# Fitting a Helical Minibinder to an AbiEi Antitoxin Domain

A surface that mixes hydrocarbon with charge poses a double problem: a binder must cover the nonpolar groups without depriving neighbouring polar ones of partners. This mostly helical site, on the AbiEi antitoxin C-terminal domain-containing protein of Demequina sp. PMTSA13, sets aliphatic residues and a tryptophan among arginines and other polar side chains.

Target sequence: MLLVHSTEIGAASYGRALREGTLVPLTRSIATPLDIPLSPGLRALALADQVPDAAVVTGLTGLWIMGAAALPLDIDVLRRTGSPHVARSSTAIERVRIHAGNPGILPPRRVGTLLVASAPRCVADALRWSSLGTAITASWNALCAALVDDRTVRAELEHTPRDRTRRRADNAWAAVEEAFGQRAGHDSLLRAA

Starting 85-residue minibinder: MSEEEEEEEILEEIDKMMDKVFDKFDDSKDSDEGSEEFEEKIDAAMEFLQRLADSDDEELDELVPVLQVFLKFLKRLLKQKKDDD

A model of the two together, with the target as the first chain:
């Protein structure tokens, strides 16, 4: 499986390959040839050098690995206290956000060399930490794709600290659930007519 | 500009708009009069979105539910601010 780094071919060639469609972007600086099928494993491989050892990928980043979200600007990870410093690189993903905390009720899974939080925990963390429009879109997509359900997302949210981010996420998830339930009922009525 | 690039730009603008609206809402510890006007605007936007959802335009069908979720979220926050008085 082939990854192409922008530093390997230079910014101009990389940009041209993206515009011509011969490379498909995975991160800002890493792409794959058009004929390589996208997969969670390929996306995890593209992040491998950026994720600290023993960190658990979560939030929008985890949902992106699973195919439920667009590429996030930040890489979100869970890590125990005393984490190593992650230096910003001008040529790589601009920011890794390291959050203290346990990986949640549902266990993380290994995807390639990375540990990735469960989809319900990724939704909970995205709603807590990411831009609201993007987090809602990803949560809606995850729900529609049956990657999550109401019970499991609520359980993960209840496992997070009670703070302002939790309150925001609780309200956002309740809105997602309400809208999803109404859309399902509306579609049923239209078919019966 | 291709249709895919045009759609991506629209989605990015909507996401930025949502963040701006939320930031103004979250930073607003304003009077109850401001909250009442804001709720009326949310209700009007929701009625408009429901009419769009009932239309035959399939491209809008993907955007409408996300916007409806966002408006429902804002309404929930308004209710909580009133209850927290």
């Amino acid at each position: 499986m082939l990854l192409v780094h922008s530093t390997e071919i230079g910014a101009a060639s990389y940009g041209r390959a993206l515009r011509e469609g011969t490379l498909v972007p995975l991160t800002r600086s890493i792409a794959t040839p058009l004929d390589i099928p996208l997969s969670p494993g390929l996306r995890a491989l593209a992040l491998a050098d950026q994720v600290p050892d023993a960190a658990v990928v979560t939030g929008l980043t985890g949902l992106w690995i699973m195919g439920a979200a667009a590429l996030p600007l930040d890489i979100d990870v869970l890590r125990r206290t005393g984490s190593p410093h992650v230096a910003r690189s001008s040529t790589a993903i601009e920011r890794v956000r390291i959050h203290a905390g346990n990986p949640g009720i549902l266990p993380p899974r290994r995807v390639g060399t990375l540990l990735v939080a469960s989809a319900p925990r990724c939704v909970a963390d995205a709603l807590r930490w990411s831009s609201l429009g993007t987090a809602i879109t990803a949560s809606w997509n995850a729900l529609c794709a049956a990657l999550v359900d109401d019970r499991t997302v609520r359980a993960e949210l209840e496992h997070t600290p009670r703070d302002r981010t939790r309150r925001r996420a609780d309200n956002a998830w309740a809105a997602v659930e309400e809208a999803f339930g109404q859309r399902a009922g509306h579609d049923s009525l239209l078919r019966a007519a | 500009m291709s249709e895919e690039e045009e759609e991506e730009e629209i989605l990015e603008e909507i996401d930025k708009m949502m963040d701006k609206v939320f930031d103004k809402f979250d930073d607003s510890k304003d009077s109850d009069e401001g909250s009442e006007e804001f709720e009326e605007k949310i209700d009007a936007a929701m009625e408009f979105l429901q009419r769009l959802a009932d239309s035959d335009d399939e491209e809008l069908d993907e955007l409408v539910p996300v916007l409806q979720v966002f408006l429902k979220f804002l309404k929930r926050l308004l209710k909580q601010k009133k209850d927290d008085d």

All structures and effects described here are computed predictions, not measurements. Each variant is compared with the parent sequence, the best design up to that point. Residues numbered above 130 belong to the target, and all others mentioned belong to the binder.

## 1. R76A

With R76A, predicted binding suffers severely. In the parent sequence, Arg76 on binder helix 3 lies against target Asn171 and Ala174 and forms a salt bridge with Glu178. The variant cannot be reliably placed on the target, plausibly because alanine lacks arginine's reach and charge. Arg76 stays.

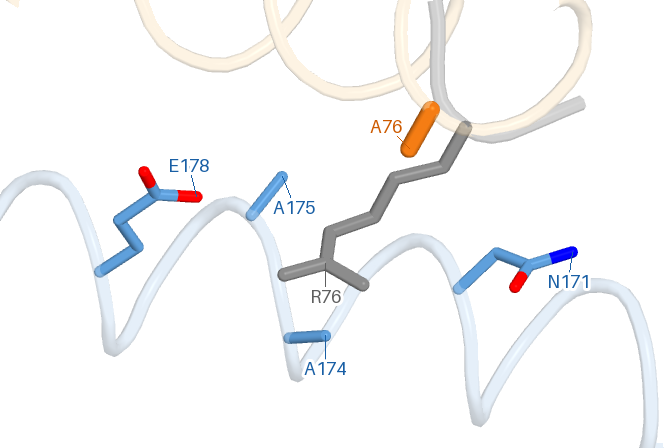
R76A near target Asn171, Ala174 and Glu178, with the old side chain gray, the new one orange and target residues blue. Throughout, dashed lines are the polar contacts of just the one model drawn; the text goes by what most predictions agree on, which may be fewer bonds.

## 2. F73L

If the binder takes on F73L, its engagement with the target is predicted to be enhanced. Phe73 on helix 3 touches target Leu132, Arg168, Asn171 and Ala172, whereas leucine keeps only Asn171 and Ala172. Binder Gln80 and Asp84 also lose their bonds to Arg167. These losses do not explain the gain, though the smaller side chain may fit more comfortably. F73L joins the parent sequence.

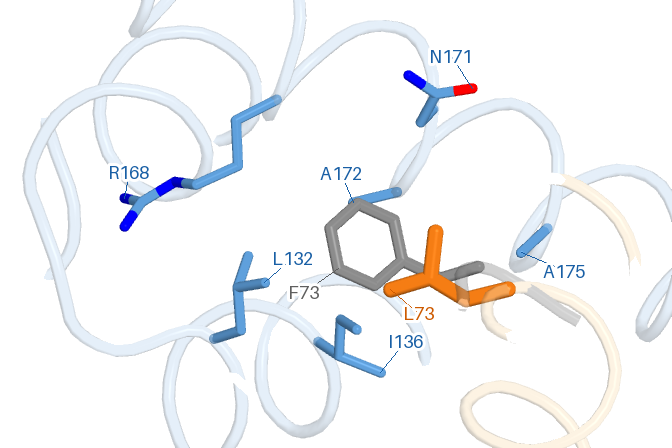
F73L beside target Leu132, Arg168, Asn171 and Ala172.

## 3. D15N+K29D+P65I+F70M

Relative to the parent sequence, D15N+K29D+P65I+F70M greatly weakens the modelled association. Asn15 loses aspartate's hydrogen bonds to target Ser131 and the Gly133 backbone, and Met70 gives up phenylalanine's packing against Leu132 and Ile136. These losses may outweigh Ile65 reaching Arg183 and the removal of the loop residue Lys29 from beside the like-charged Arg167. No mutation can be blamed alone, and the variant is dropped.

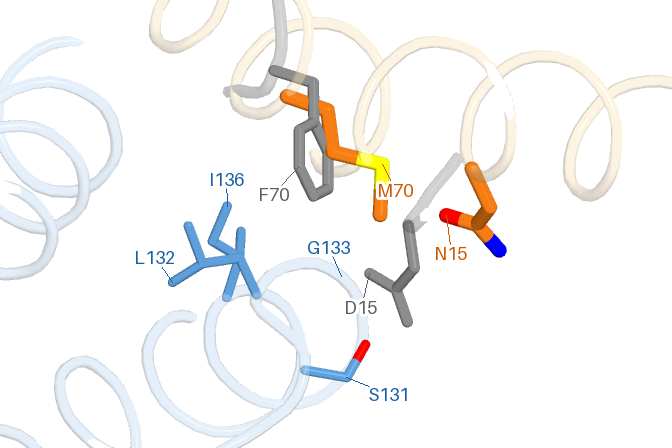
F70M and D15N near target Ser131, Leu132, Gly133 and Ile136.

## 4. F22T+P65A+F70M+R76K

Under F22T+P65A+F70M+R76K, computed binding deteriorates sharply. In the parent sequence, Phe22 and Phe70 converge on target Leu132 from helices 1 and 3, Pro65 rests on Trp140, and Arg76 covers Ala174 and Ala175. The variant has no dependable binding arrangement and is discarded. Removing both aromatic rings may strip too much nonpolar surface, although the four effects cannot be separated.

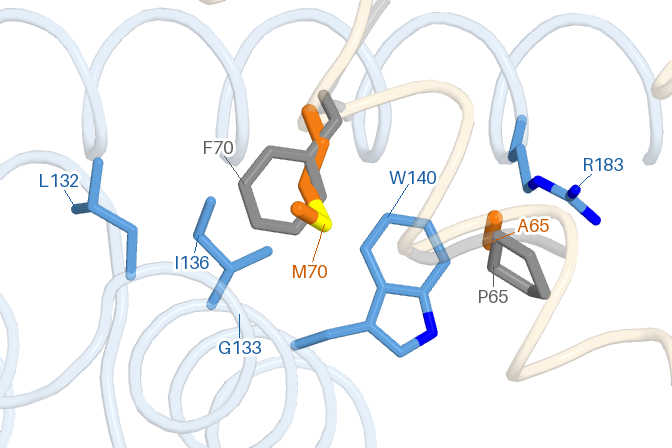
F70M and P65A with target Leu132, Ile136 and Trp140.

## 5. V69T

As a result of V69T, much predicted affinity is lost. Val69 on helix 3 nestles among target Ile136, Trp140, Ala175 and Val176. Threonine is similar in size but swaps a methyl for a hydroxyl, which is probably costly to bury there. The binder shifts: Thr69 meets Ala175, Glu178 and Ala179, while Pro65 leaves Trp140 and Val66 leaves Thr137. Valine is retained.

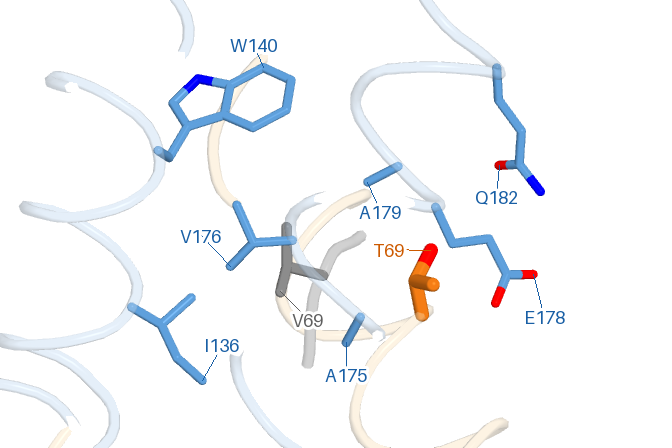
V69T among target Ile136, Trp140, Ala175, Val176, Glu178 and Ala179.

## 6. D15A+V69I+F70N+R76I

Where D15A+V69I+F70N+R76I is made, expected affinity falls steeply. Alanine cannot reproduce Asp15's side-chain hydrogen bonds, Ile69 adds bulk, Asn70 replaces a ring that covers target Leu132 and Ile136 with an amide, and Ile76 lacks arginine's length. Any of these could contribute, but no trustworthy complex emerges to show new contacts. The parent sequence stands.

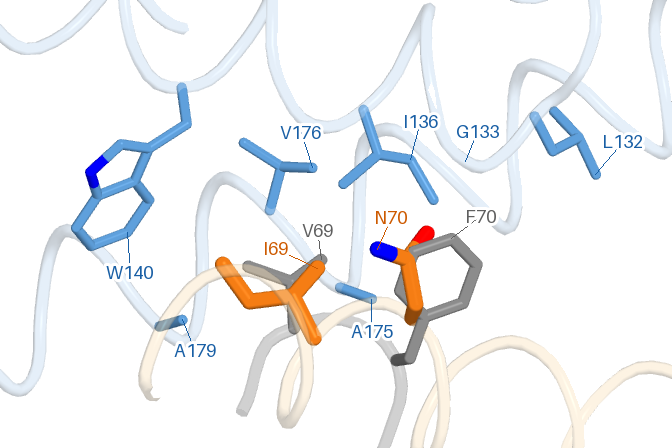
V69I and F70N near target Leu132, Ile136, Trp140 and Val176.

## 7. L11K+F25W+D26R+L77M

With L11K+F25W+D26R+L77M, modelled binding suffers heavily. Beforehand, Leu11 touches target Gly133, Phe25 and Asp26 engage Arg167, and Leu77 meets Asn171. None of the replacements holds a stable contact. D26R turns a salt bridge into potential repulsion, a plausible but unisolated cause. The set is not kept.

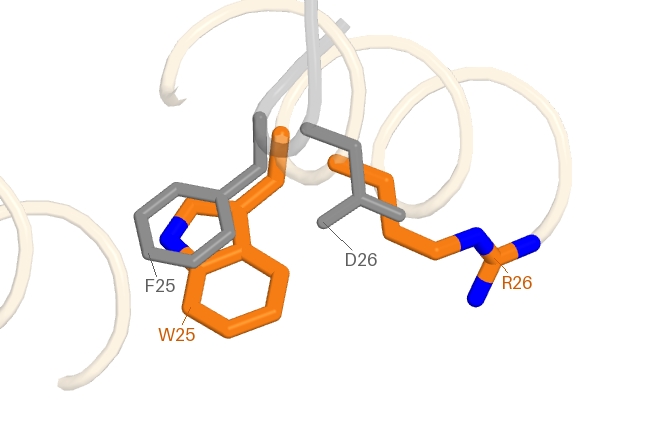
D26R and F25W, with the old binder overlaid on the new pose and no target residue near enough to draw.

## 8. L11F+D15N+K41V+F70L

If the binder takes on L11F+D15N+K41V+F70L, its engagement is expected to be badly impaired. Leu11, Asp15 and Phe70 all meet target Gly133, while Lys41 on helix 2 has no lasting target contact. The variant's placement is too uncertain to interpret, so disturbed packing around Gly133 is only a conjecture. The parent sequence is unchanged.

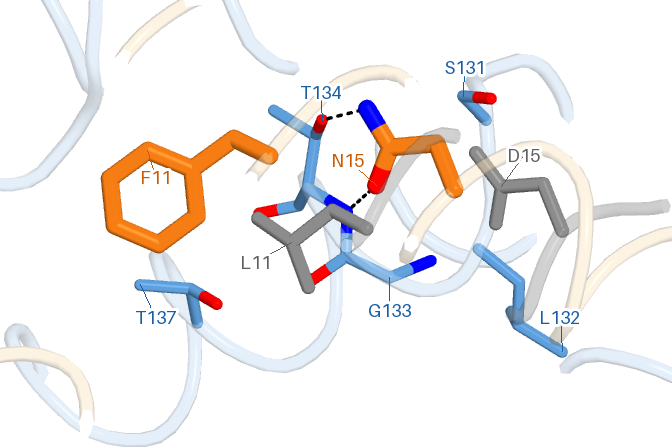
D15N and L11F beside target Ser131, Gly133 and Thr134.

## 9. F22Y

Relative to the parent sequence, F22Y scarcely alters the predicted association. Either ring on helix 1 lies against target Leu132 and Arg168, suggesting that the hydroxyl is tolerated but adds little. Phe22 remains.

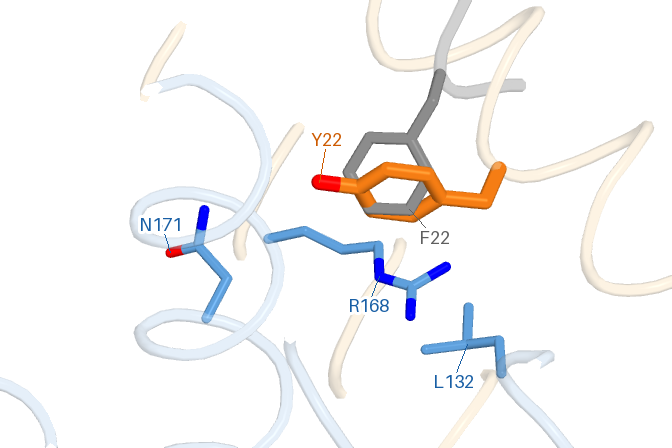
F22Y next to target Leu132, Arg168 and Asn171.

## 10. Q80E

Under Q80E, computed binding holds roughly steady. Glu80, late in helix 3, keeps glutamine's hydrogen bond to target Asn171 and adds a salt bridge with Arg167. The cost of taking water away from the charges may offset their attraction. Gln80 is kept.

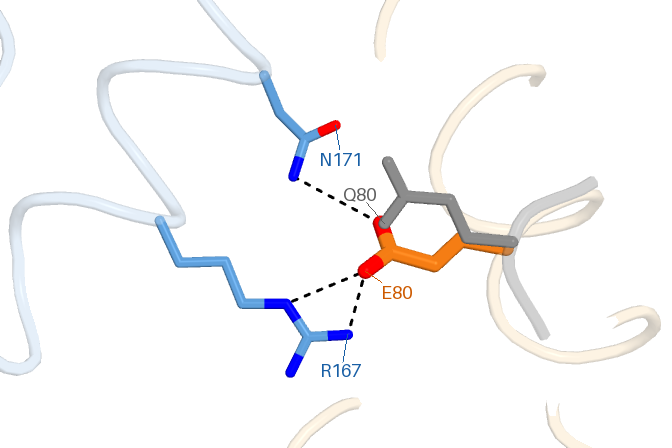
Q80E with target Arg167 and Asn171.

## 11. P65I

As a result of P65I, little predicted affinity is gained or lost. Isoleucine on helix 3 preserves proline's contact with target Trp140 and extends to Arg183. However, binder Val69 loses Trp140 and Phe70 loses Leu132, so packing seems merely redistributed. The variant is not adopted.

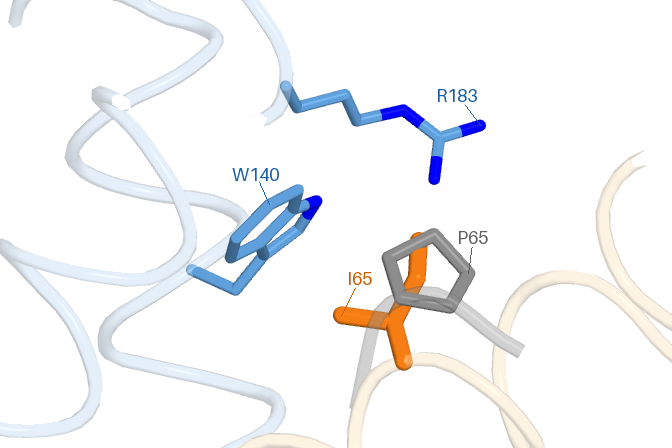
P65I beside target Trp140 and Arg183.

## 12. L11H+D15N+E62R+P65I

Where L11H+D15N+E62R+P65I is made, modelled affinity climbs. Glu62 on helix 3 has no stable target partner, but Arg62 lies against Trp140 and hydrogen-bonds to Asn141. Ile65 again spans Trp140 and Arg183, and binder Asp61 gains a salt bridge with Arg183. On helix 1, His11 loses leucine's contact with Gly133, Asn15 trades aspartate's hydrogen bonds for one to Thr134, and Asp19 gains one to Ser131.

Arginine's flat, cationic head suits an aromatic neighbour, making Arg62 an attractive explanation, but no variant isolates it. D15N and P65I also appear in variant 3, so their presence alone does not settle an outcome. All four mutations enter the parent sequence.

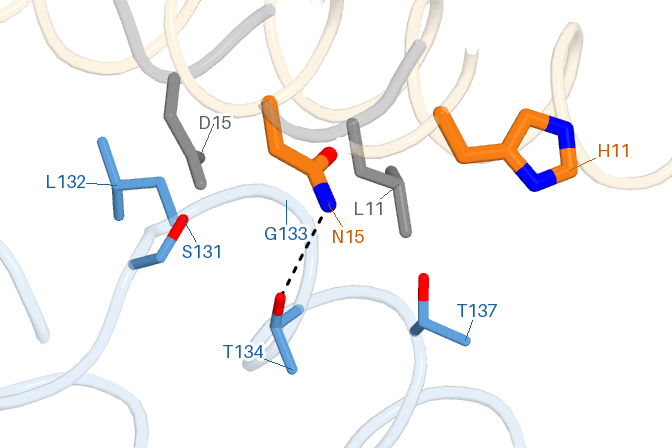
D15N and L11H near target Ser131, Gly133 and Thr134.

## 13. D19S

With D19S, predicted binding suffers greatly. Asp19 on helix 1 hydrogen-bonds to target Ser131 and the backbone of Leu132, whereas serine only grazes Ser131. Leu132 begins a helix, where exposed backbone NH groups favor a carboxylate, and neutral serine is probably too short to substitute. Asp19 stays.

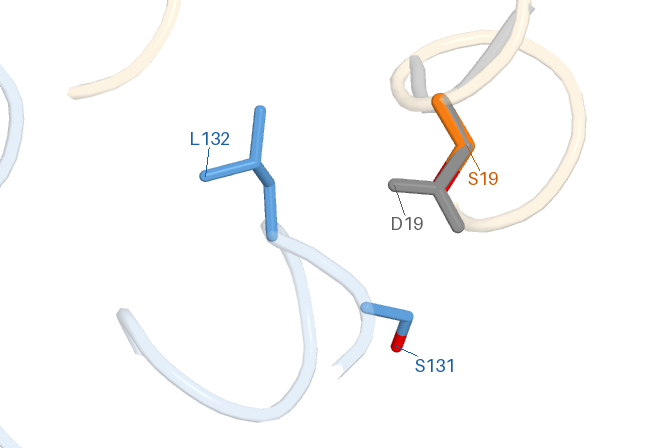
D19S beside target Ser131 and Leu132.

## 14. I65M+L73A+K81L+D84P

If the binder takes on I65M+L73A+K81L+D84P, its computed engagement is severely impaired. The binder sits differently: Leu73 contacts target Leu132, Asn171 and Ala172, but Ala73 meets Glu178 and Ala179. Position 65 loses Trp140 and Arg183, while Lys81's faint contact and Asp84's salt bridge with Arg167 disappear. Alanine may be too small at position 73, though the other mutations confound that reading. None is carried forward.

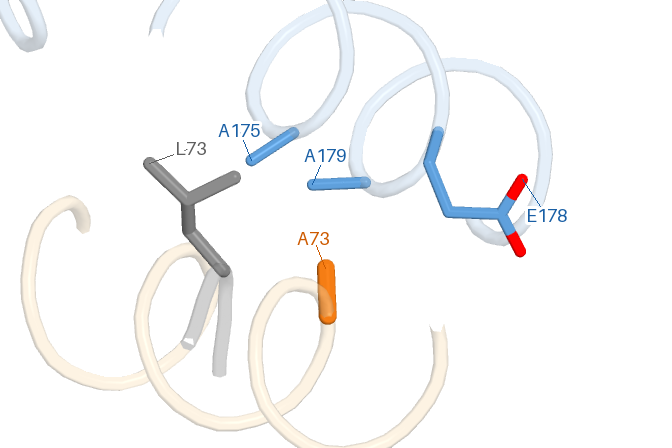
L73A near target Ala175, Glu178 and Ala179, with the old binder overlaid on the new pose.

## 15. D19L+F22D+F70H+D84S

Relative to the parent sequence, D19L+F22D+F70H+D84S drastically weakens the predicted association. The mutations remove carboxylates that engage target Ser131 and Arg167, and replace both phenylalanines on Leu132 with more polar residues. This mismatch in polarity may be why no credible bound arrangement is found. The variant is set aside.

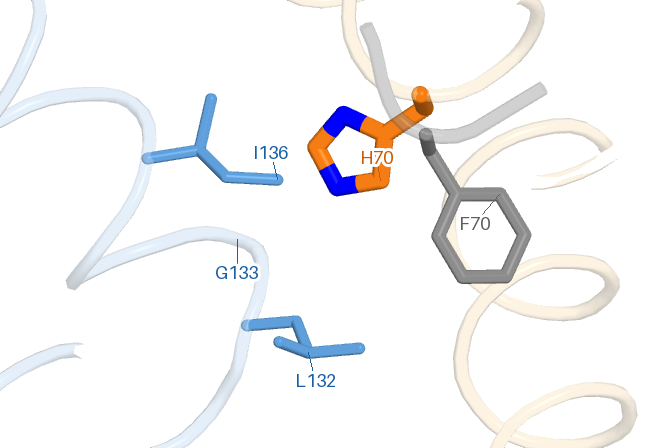
F70H near target Leu132, Gly133 and Ile136.

## What the target asks of a binder

The best design is variant 12, which carries L11H+D15N+E62R+P65I+F73L. It is predicted to bind far better than the starting design, and its interface is modelled with confidence.

Final sequence: MSEEEEEEEIHEEINKMMDKVFDKFDDSKDSDEGSEEFEEKIDAAMEFLQRLADSDDEELDRLVIVLQVFLKLLKRLLKQKKDDD

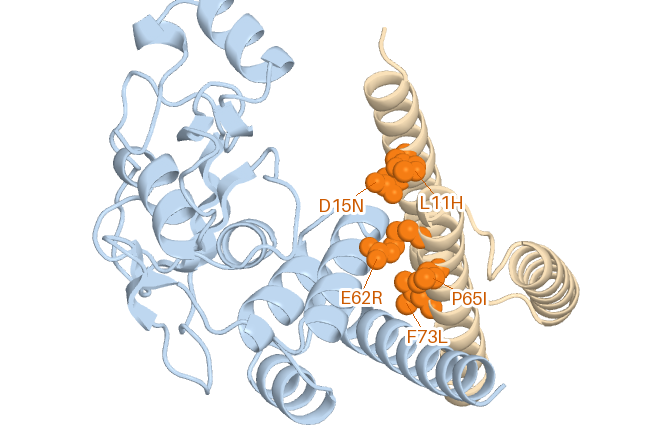
The final complex, with the target pale blue, the binder pale orange and side chains that differ from the start as orange spheres.

The predictions favor a nonpolar centre on binder helix 3: valine at 69 against target Ile136, Ala175 and Val176, and leucine rather than phenylalanine at 73. Aromatic rings at 22 and 70 cover Leu132. Tyrosine serves about equally at 22, while the case for Phe70 rests only on combined mutations.

Around this centre, they favor aspartate at 19 for target Ser131 and the Leu132 backbone, and a long arginine at 76 across Asn171 and Ala174. Arg62 and Ile65 beside Trp140 are supported as a group with His11 and Asn15. Binder aspartates 26, 27, 61 and 84 pair with the target's arginines, although another acid at 80 brings no clear benefit.

The clearest changes to avoid are a hydroxyl at 69 and truncation at 19 or 76. Combined mutations also caution against replacing the phenylalanines on Leu132 with strongly polar residues, or placing a positive charge at 26 near the target's arginines.